Designing a nanobody against a DUF882 domain-containing protein

How does a binder grip a surface where exposed backbone and hydrophobic side chains lie among charges? The backbone needs hydrogen-bond partners, the hydrophobic groups need cover, and the charges need water or a counter-charge. This site on a DUF882 domain-containing protein from Bacillota poses all these demands together. The structures and binding effects described here are computed, not measured.

Target sequence: MRQNDIRVSENFMLYEFESPDTHEVIVHQKLIECLQKLRYKYGSTIINSGYRTLEHNKKVGGVADSQHRYGKAVDIHLKSSWTPERLADLAKECGFTGIGLYKTFVHMDIRDTPVRFDNR

Starting nanobody: EVQLVESGGGLVQPGGSLRLSCAASGRTSSIYSMAWFRQAPGQEREFVAGILISRRVHLYADSVRGRFTNSRDNSKNTLYLQMNSLRAEDTAVYYCAARPRRGNMITFDPSEYDYWGQGTLVTVSS

This is the structural model for those sequences.
Amino acid sequence: MRQNDIRVSENFMLYEFESPDTHEVIVHQKLIECLQKLRYKYGSTIINSGYRTLEHNKKVGGVADSQHRYGKAVDIHLKSSWTPERLADLAKECGFTGIGLYKTFVHMDIRDTPVRFDNR
Amino acid sequence: EVQLVESGGGLVQPGGSLRLSCAASGRTSSIYSMAWFRQAPGQEREFVAGILISRRVHLYADSVRGRFTNSRDNSKNTLYLQMNSLRAEDTAVYYCAARPRRGNMITFDPSEYDYWGQGTLVTVSS
């Protein structure tokens, strides 16, 4: 099995959060808690991106101070039966504070000061 | 058997920094993960930060919000906790803890850790 084949919650494994370039991972307890709450209502949940190293963040076009660089963010694949707004509202209910709407996913993070932004 | 000794605690003003050290000795090859916990008076011990020894995996409690980072030096025997932007609520005795591998699960529960240091006091006061 994979390097980070380690359970972090009922429905999530550590490798789902790793930076793909190095397999390094930083996770916060609150991120895991919020995501597991979301999973209970959203159903099958695919993490498109979790922790990012500096190098990987640059490669994928992330901002220099991205919450992904600190292990505080996940990008969650948007299922066709959901709108971005519906998933964003659920994320807020589950405790996420930074929420970004994209065409094919919703960015969710646990930053200190709540913000919602639209990058569709 | 594993022995853990913390050092680096002290008195610091709010906004200040400290670096804690945890020196491990004995049969350190049996250690799977190490972590920092803290306990304020009248409170239960709470997880602060952790690491899986043979991997680049770092775990953090929300209460430290990126203000604290853990690291190891080139020797595998010492775990550090860099504490920045300290606040009064960070006042506590800080404990280093270690555990051997038990299953394939991350844990923040102090009862799952076998080895403990004596603790080092950190006081944040103006």

Numbering is sequential along each chain rather than by an antibody scheme, and residues belong to the binder unless marked as the target's. Initially, CDR2 and framework Y60 pair with the backbone of target V25, V27 and Q29, while CDR3 pairs with that of target R7. Each candidate is made from, and compared with, the best design so far, called the parent sequence.

Problem: Is there any binding benefit from R55->Y with R56->E in CDR2?

Solution: None, the pair is a large predicted liability. R55 only grazes target Q3, N4 and I6, but R56 forms a salt bridge with target E24. The candidate has no reliable bound structure. Glutamate may repel target E24, although neither mutation is tested alone.

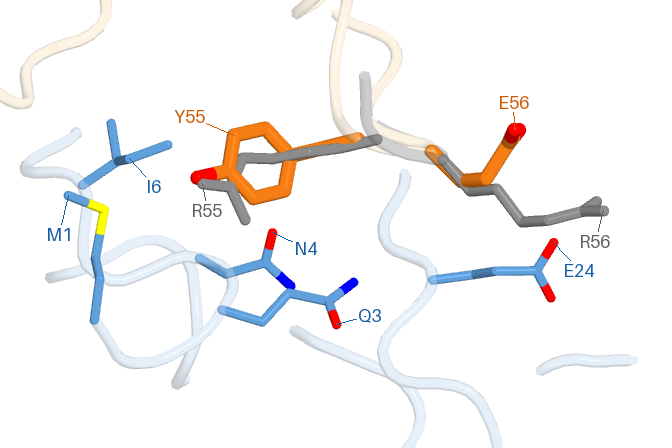
R55->Y and R56->E are shown near target Q3, N4, I6 and E24, with old side chains gray, new ones orange and target residues blue. In every panel, a dashed line is a polar contact in that particular model; only those that persist from model to model count as bonds in the text.

Problem: Would the nanobody bind better or worse after M105->I in CDR3?

Solution: Worse, by prediction. M105 lightly touches target I6 and R7, and the candidate cannot be placed with confidence. Isoleucine branches near the backbone, which might disturb the hydrogen bonds its neighbours make to target R7.

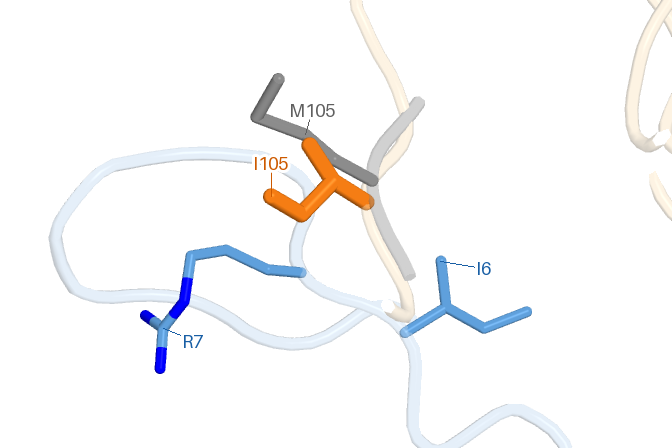
M105->I is shown beside target I6 and R7.

Problem: Are R55->Q and L59->N in CDR2 likely to hurt the interaction?

Solution: Yes, they are expected to hurt it badly. R55 is peripheral and L59 only brushes target V27, so their contacts do not explain the loss, and the candidate's position is uncertain.

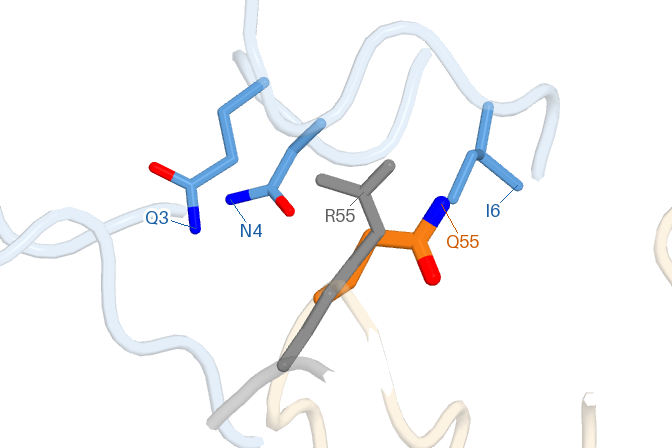
R55->Q is overlaid on the parent's pose near target Q3, N4 and I6.

Problem: Does Y32->V in CDR1 offer any binding benefit?

Solution: No, it is a predicted liability. Y32 just reaches target I6, and no dependable pose emerges with valine. The ring may fill space or support nearby loops in a way the smaller side chain cannot.

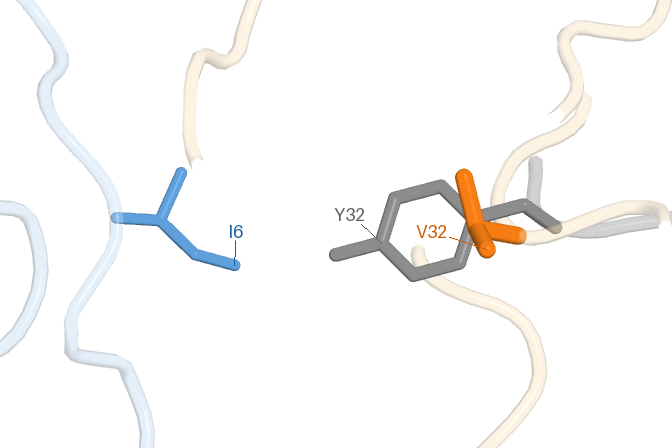
Y32->V is shown beside target I6.

Problem: Would binding be better or worse after M105->Y in CDR3?

Solution: Far better, according to the prediction. Where methionine skims target I6 and R7, tyrosine rests against target R7, plausibly because an aromatic face suits arginine's flat, positive group. The gain comes even though I106 loses its packing against target I6 and L14. This candidate becomes the parent sequence.

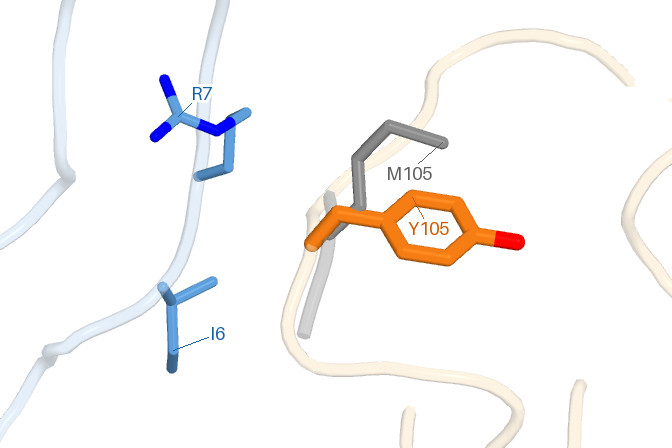
M105->Y is shown with target I6 and R7.

Problem: Is V57->N in CDR2, with N104->R in CDR3, likely to hurt binding?

Solution: Yes, the predicted harm is large. In the parent sequence, V57 nestles against target L14 and V25, while N104 contacts target I6 and pairs with the backbone of target R7. The new contacts are uncertain, but both mutations raise polarity beside hydrophobic groups, a possible cause.

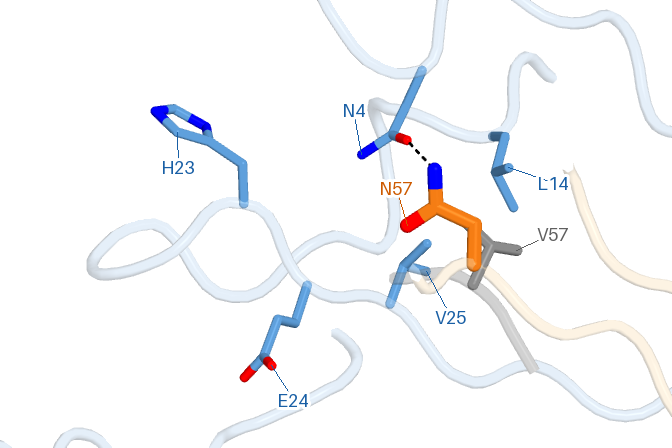
V57->N is shown near target L14, H23, E24 and V25.

Problem: Is anything gained from F108->D in CDR3?

Solution: Nothing, it is a severe liability for computed binding. F108 lies against target Q29 and I32, and the candidate has no trustworthy pose. A short, charged aspartate presumably cannot replace the ring's nonpolar cover on this helix.

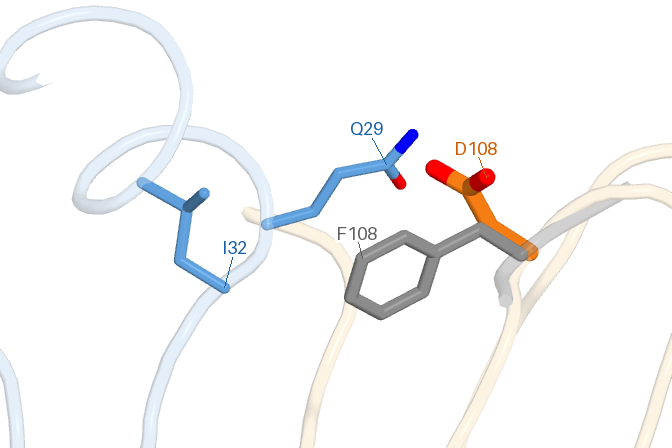
F108->D is overlaid on the parent's pose beside target Q29 and I32.

Problem: Would the nanobody bind better or worse with L59->P in CDR2 and I106->M in CDR3?

Solution: Far worse, in the model. L59 hardly meets target V27, while I106 touches target V8 and pairs with the backbone of target R7. The candidate's placement is unresolved. Proline may distort the strand between H58 and Y60, which both bond to target backbone, though methionine could also contribute.

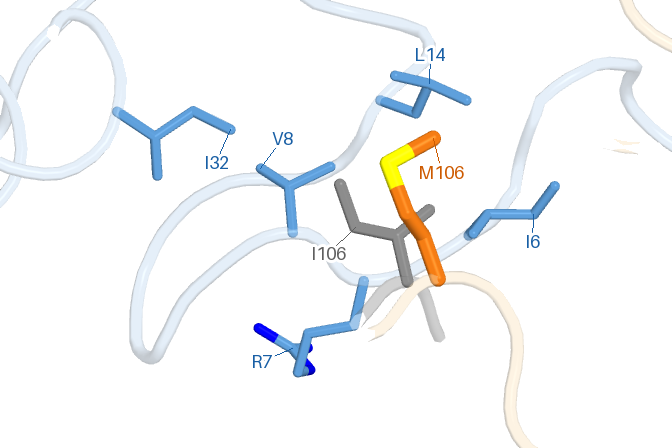
I106->M is overlaid on the parent's pose near target I6, R7, V8 and L14.

Problem: Are N104->P and Y105->Q in CDR3 likely to weaken the interaction?

Solution: Yes, it is predicted to weaken greatly, with no convincing bound arrangement. Proline lacks an amide hydrogen and may disrupt the backbone pairing of N104 with target R7. Glutamine also removes the ring that rests on that arginine, so either mutation could be responsible.

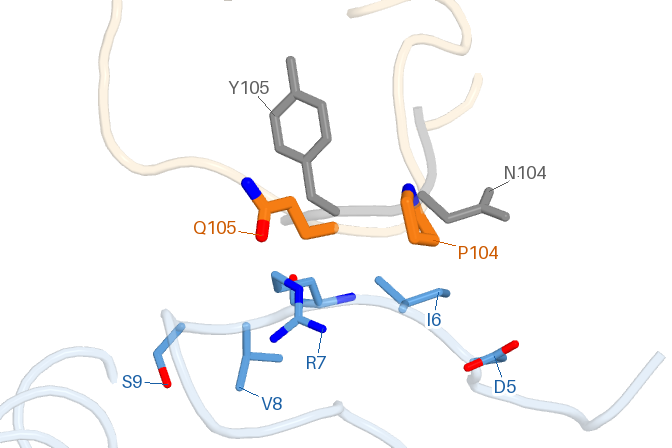
N104->P and Y105->Q are overlaid on the parent's pose along target D5 through S9.

Problem: Is there any binding benefit from R99->K in CDR3?

Solution: None, it is a predicted liability despite keeping the charge. Neither side chain makes lasting contact with the target, so the interface offers no explanation.

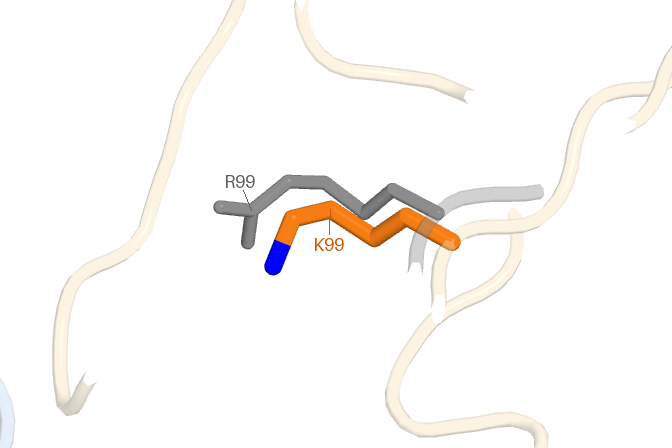
R99->K is shown with no target residue close enough to draw.

Problem: With Y105 now present, would binding be better or worse after Y32->V in CDR1?

Solution: Far worse, as computed. Tyrosine's faint touch on target I6 gives way to no persistent contact. So small a change hardly explains the loss, which suggests that the ring also has a structural role.

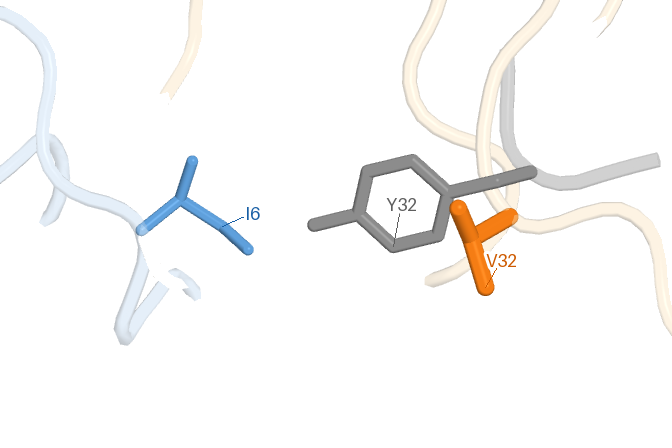
Y32->V is shown near target I6.

Problem: Are R55->L and V57->L in CDR2 likely to hurt the interaction?

Solution: Yes, a large loss is expected. R55 grazes target N4 and I6, V57 fits against target L14 and V25, and the candidate cannot be reliably positioned. Leucine keeps position 57 hydrophobic, so shape may matter there, unless losing R55 is the cause.

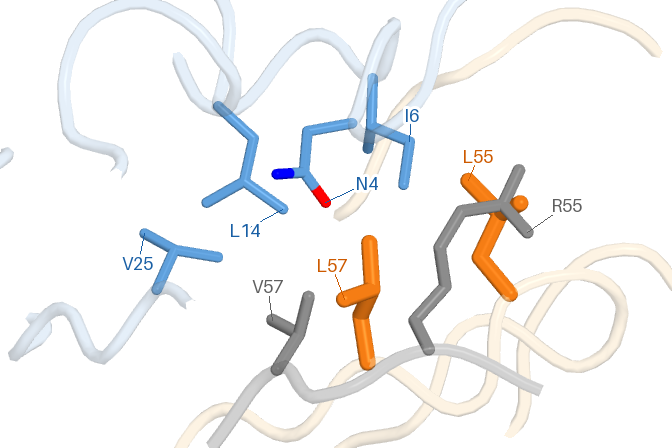
R55->L and V57->L are shown with target N4, I6, L14 and V25.

Problem: Do S54->N and H58->R in CDR2 bring any binding benefit?

Solution: Yes, a predicted benefit. R58 keeps histidine's backbone hydrogen bonds to target V25 and V27, adding a salt bridge to target E24 and packing against target I26. Nearby, L52 gains contact with target I6. Position 54 has no stable contact before or after, so arginine is the likelier contributor, though it is not isolated. Both mutations enter the parent sequence.

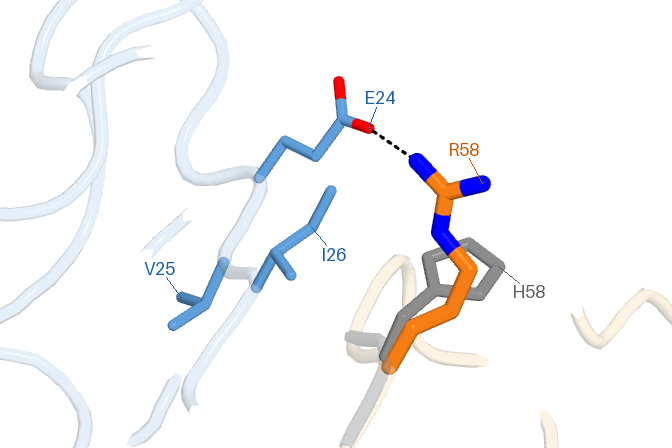
H58->R is shown beside target E24, V25 and I26.

Problem: Would the nanobody bind better or worse after R58->Y in CDR2 and Y105->H in CDR3?

Solution: Worse, the prediction suggests. Y58 keeps the backbone pairing and lies against target E24 and I26, but cannot form the salt bridge. H105 still meets target R7, with a smaller ring. N104 gains a hydrogen bond to the backbone of target D5, while L52 loses its packing with target I6. The lost charge, the smaller ring or both may account for the decline.

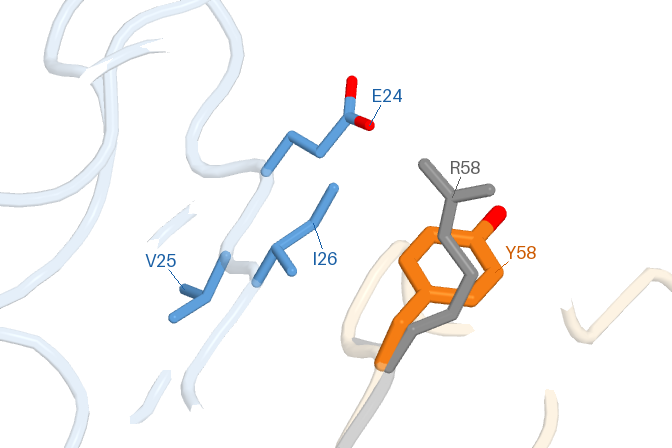
R58->Y is shown beside target E24, V25 and I26.

Problem: Are Y32->F in CDR1, R56->F in CDR2 and P100->G in CDR3 likely to hurt binding?

Solution: No, they are predicted to help. F32 settles against target I6, which tyrosine only brushes. F56 gives up the salt bridge to target E24 but still touches that residue, keeps the backbone bond to target V25 and adds contact with target I26. Position 100 has no steady contact in either form. Elsewhere, R55 gains a hydrogen bond to target N4, while L52 and R58 lose packing against target I6 and I26, respectively. Better hydrophobic cover may explain the gain, but the credit cannot be divided. All three mutations join the parent sequence.

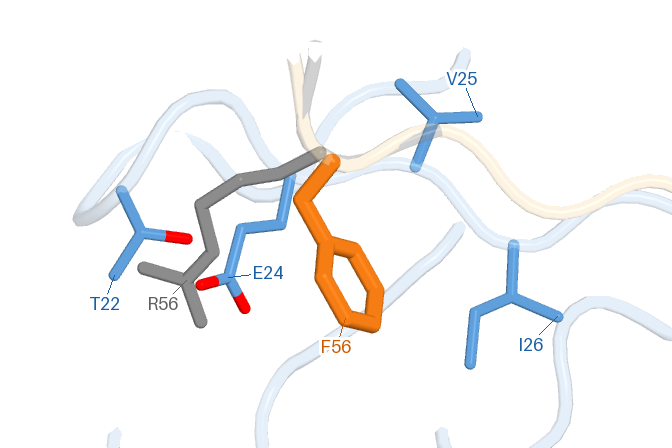
R56->F is shown with target T22, E24, V25 and I26.

Problem: Is there any binding benefit from R58->V in CDR2?

Solution: None, it is a modelled liability. In this parent sequence R58 shows only backbone hydrogen bonds to target V25 and V27. Valine keeps them, so the contacts leave the loss unexplained.

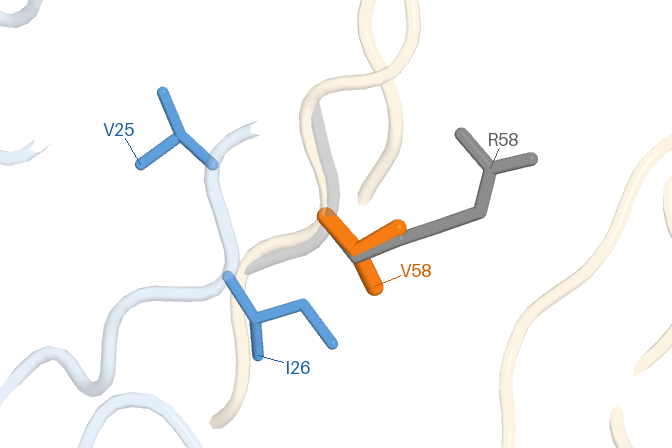
R58->V is shown beside target V25 and I26.

The best design carries Y32->F, S54->N, R56->F, H58->R, P100->G and M105->Y. It is predicted to bind far better than the starting nanobody, with a confidently modelled interface.

Final sequence: EVQLVESGGGLVQPGGSLRLSCAASGRTSSIFSMAWFRQAPGQEREFVAGILINRFVRLYADSVRGRFTNSRDNSKNTLYLQMNSLRAEDTAVYYCAARGRRGNYITFDPSEYDYWGQGTLVTVSS

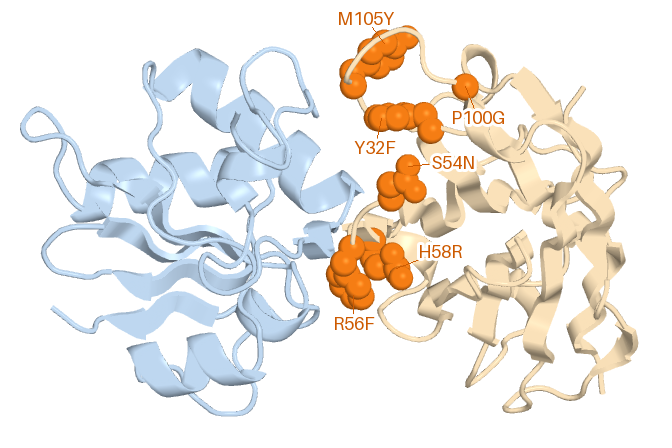
The whole final complex is shown with the target pale blue, the binder pale orange and side chains that differ from the start as orange spheres.

The predictions favor a binder that pairs with the target's backbone in two places: positions 56, 58 and 60 along target V25, V27 and Q29, and positions 104 and 106 at target R7. The clearest side-chain preferences are tyrosine at 105 against target R7, phenylalanine at 108 against target Q29 and I32, and an aromatic ring at 32 near target I6. Arginine is preferred at 58, although its salt bridge does not persist. Combined mutations give more tentative support to valine at 57 against target L14 and V25, and phenylalanine at 56 over target E24 and I26. Framework R65 retains a salt bridge to target D112, but its value is untested.

The predictions argue against valine at 32 or 58, isoleucine at 105, aspartate at 108 and lysine at 99. With less certainty, they also discourage an acid facing target E24, a polar or larger residue at 57, and proline within the segments that pair with the target's backbone.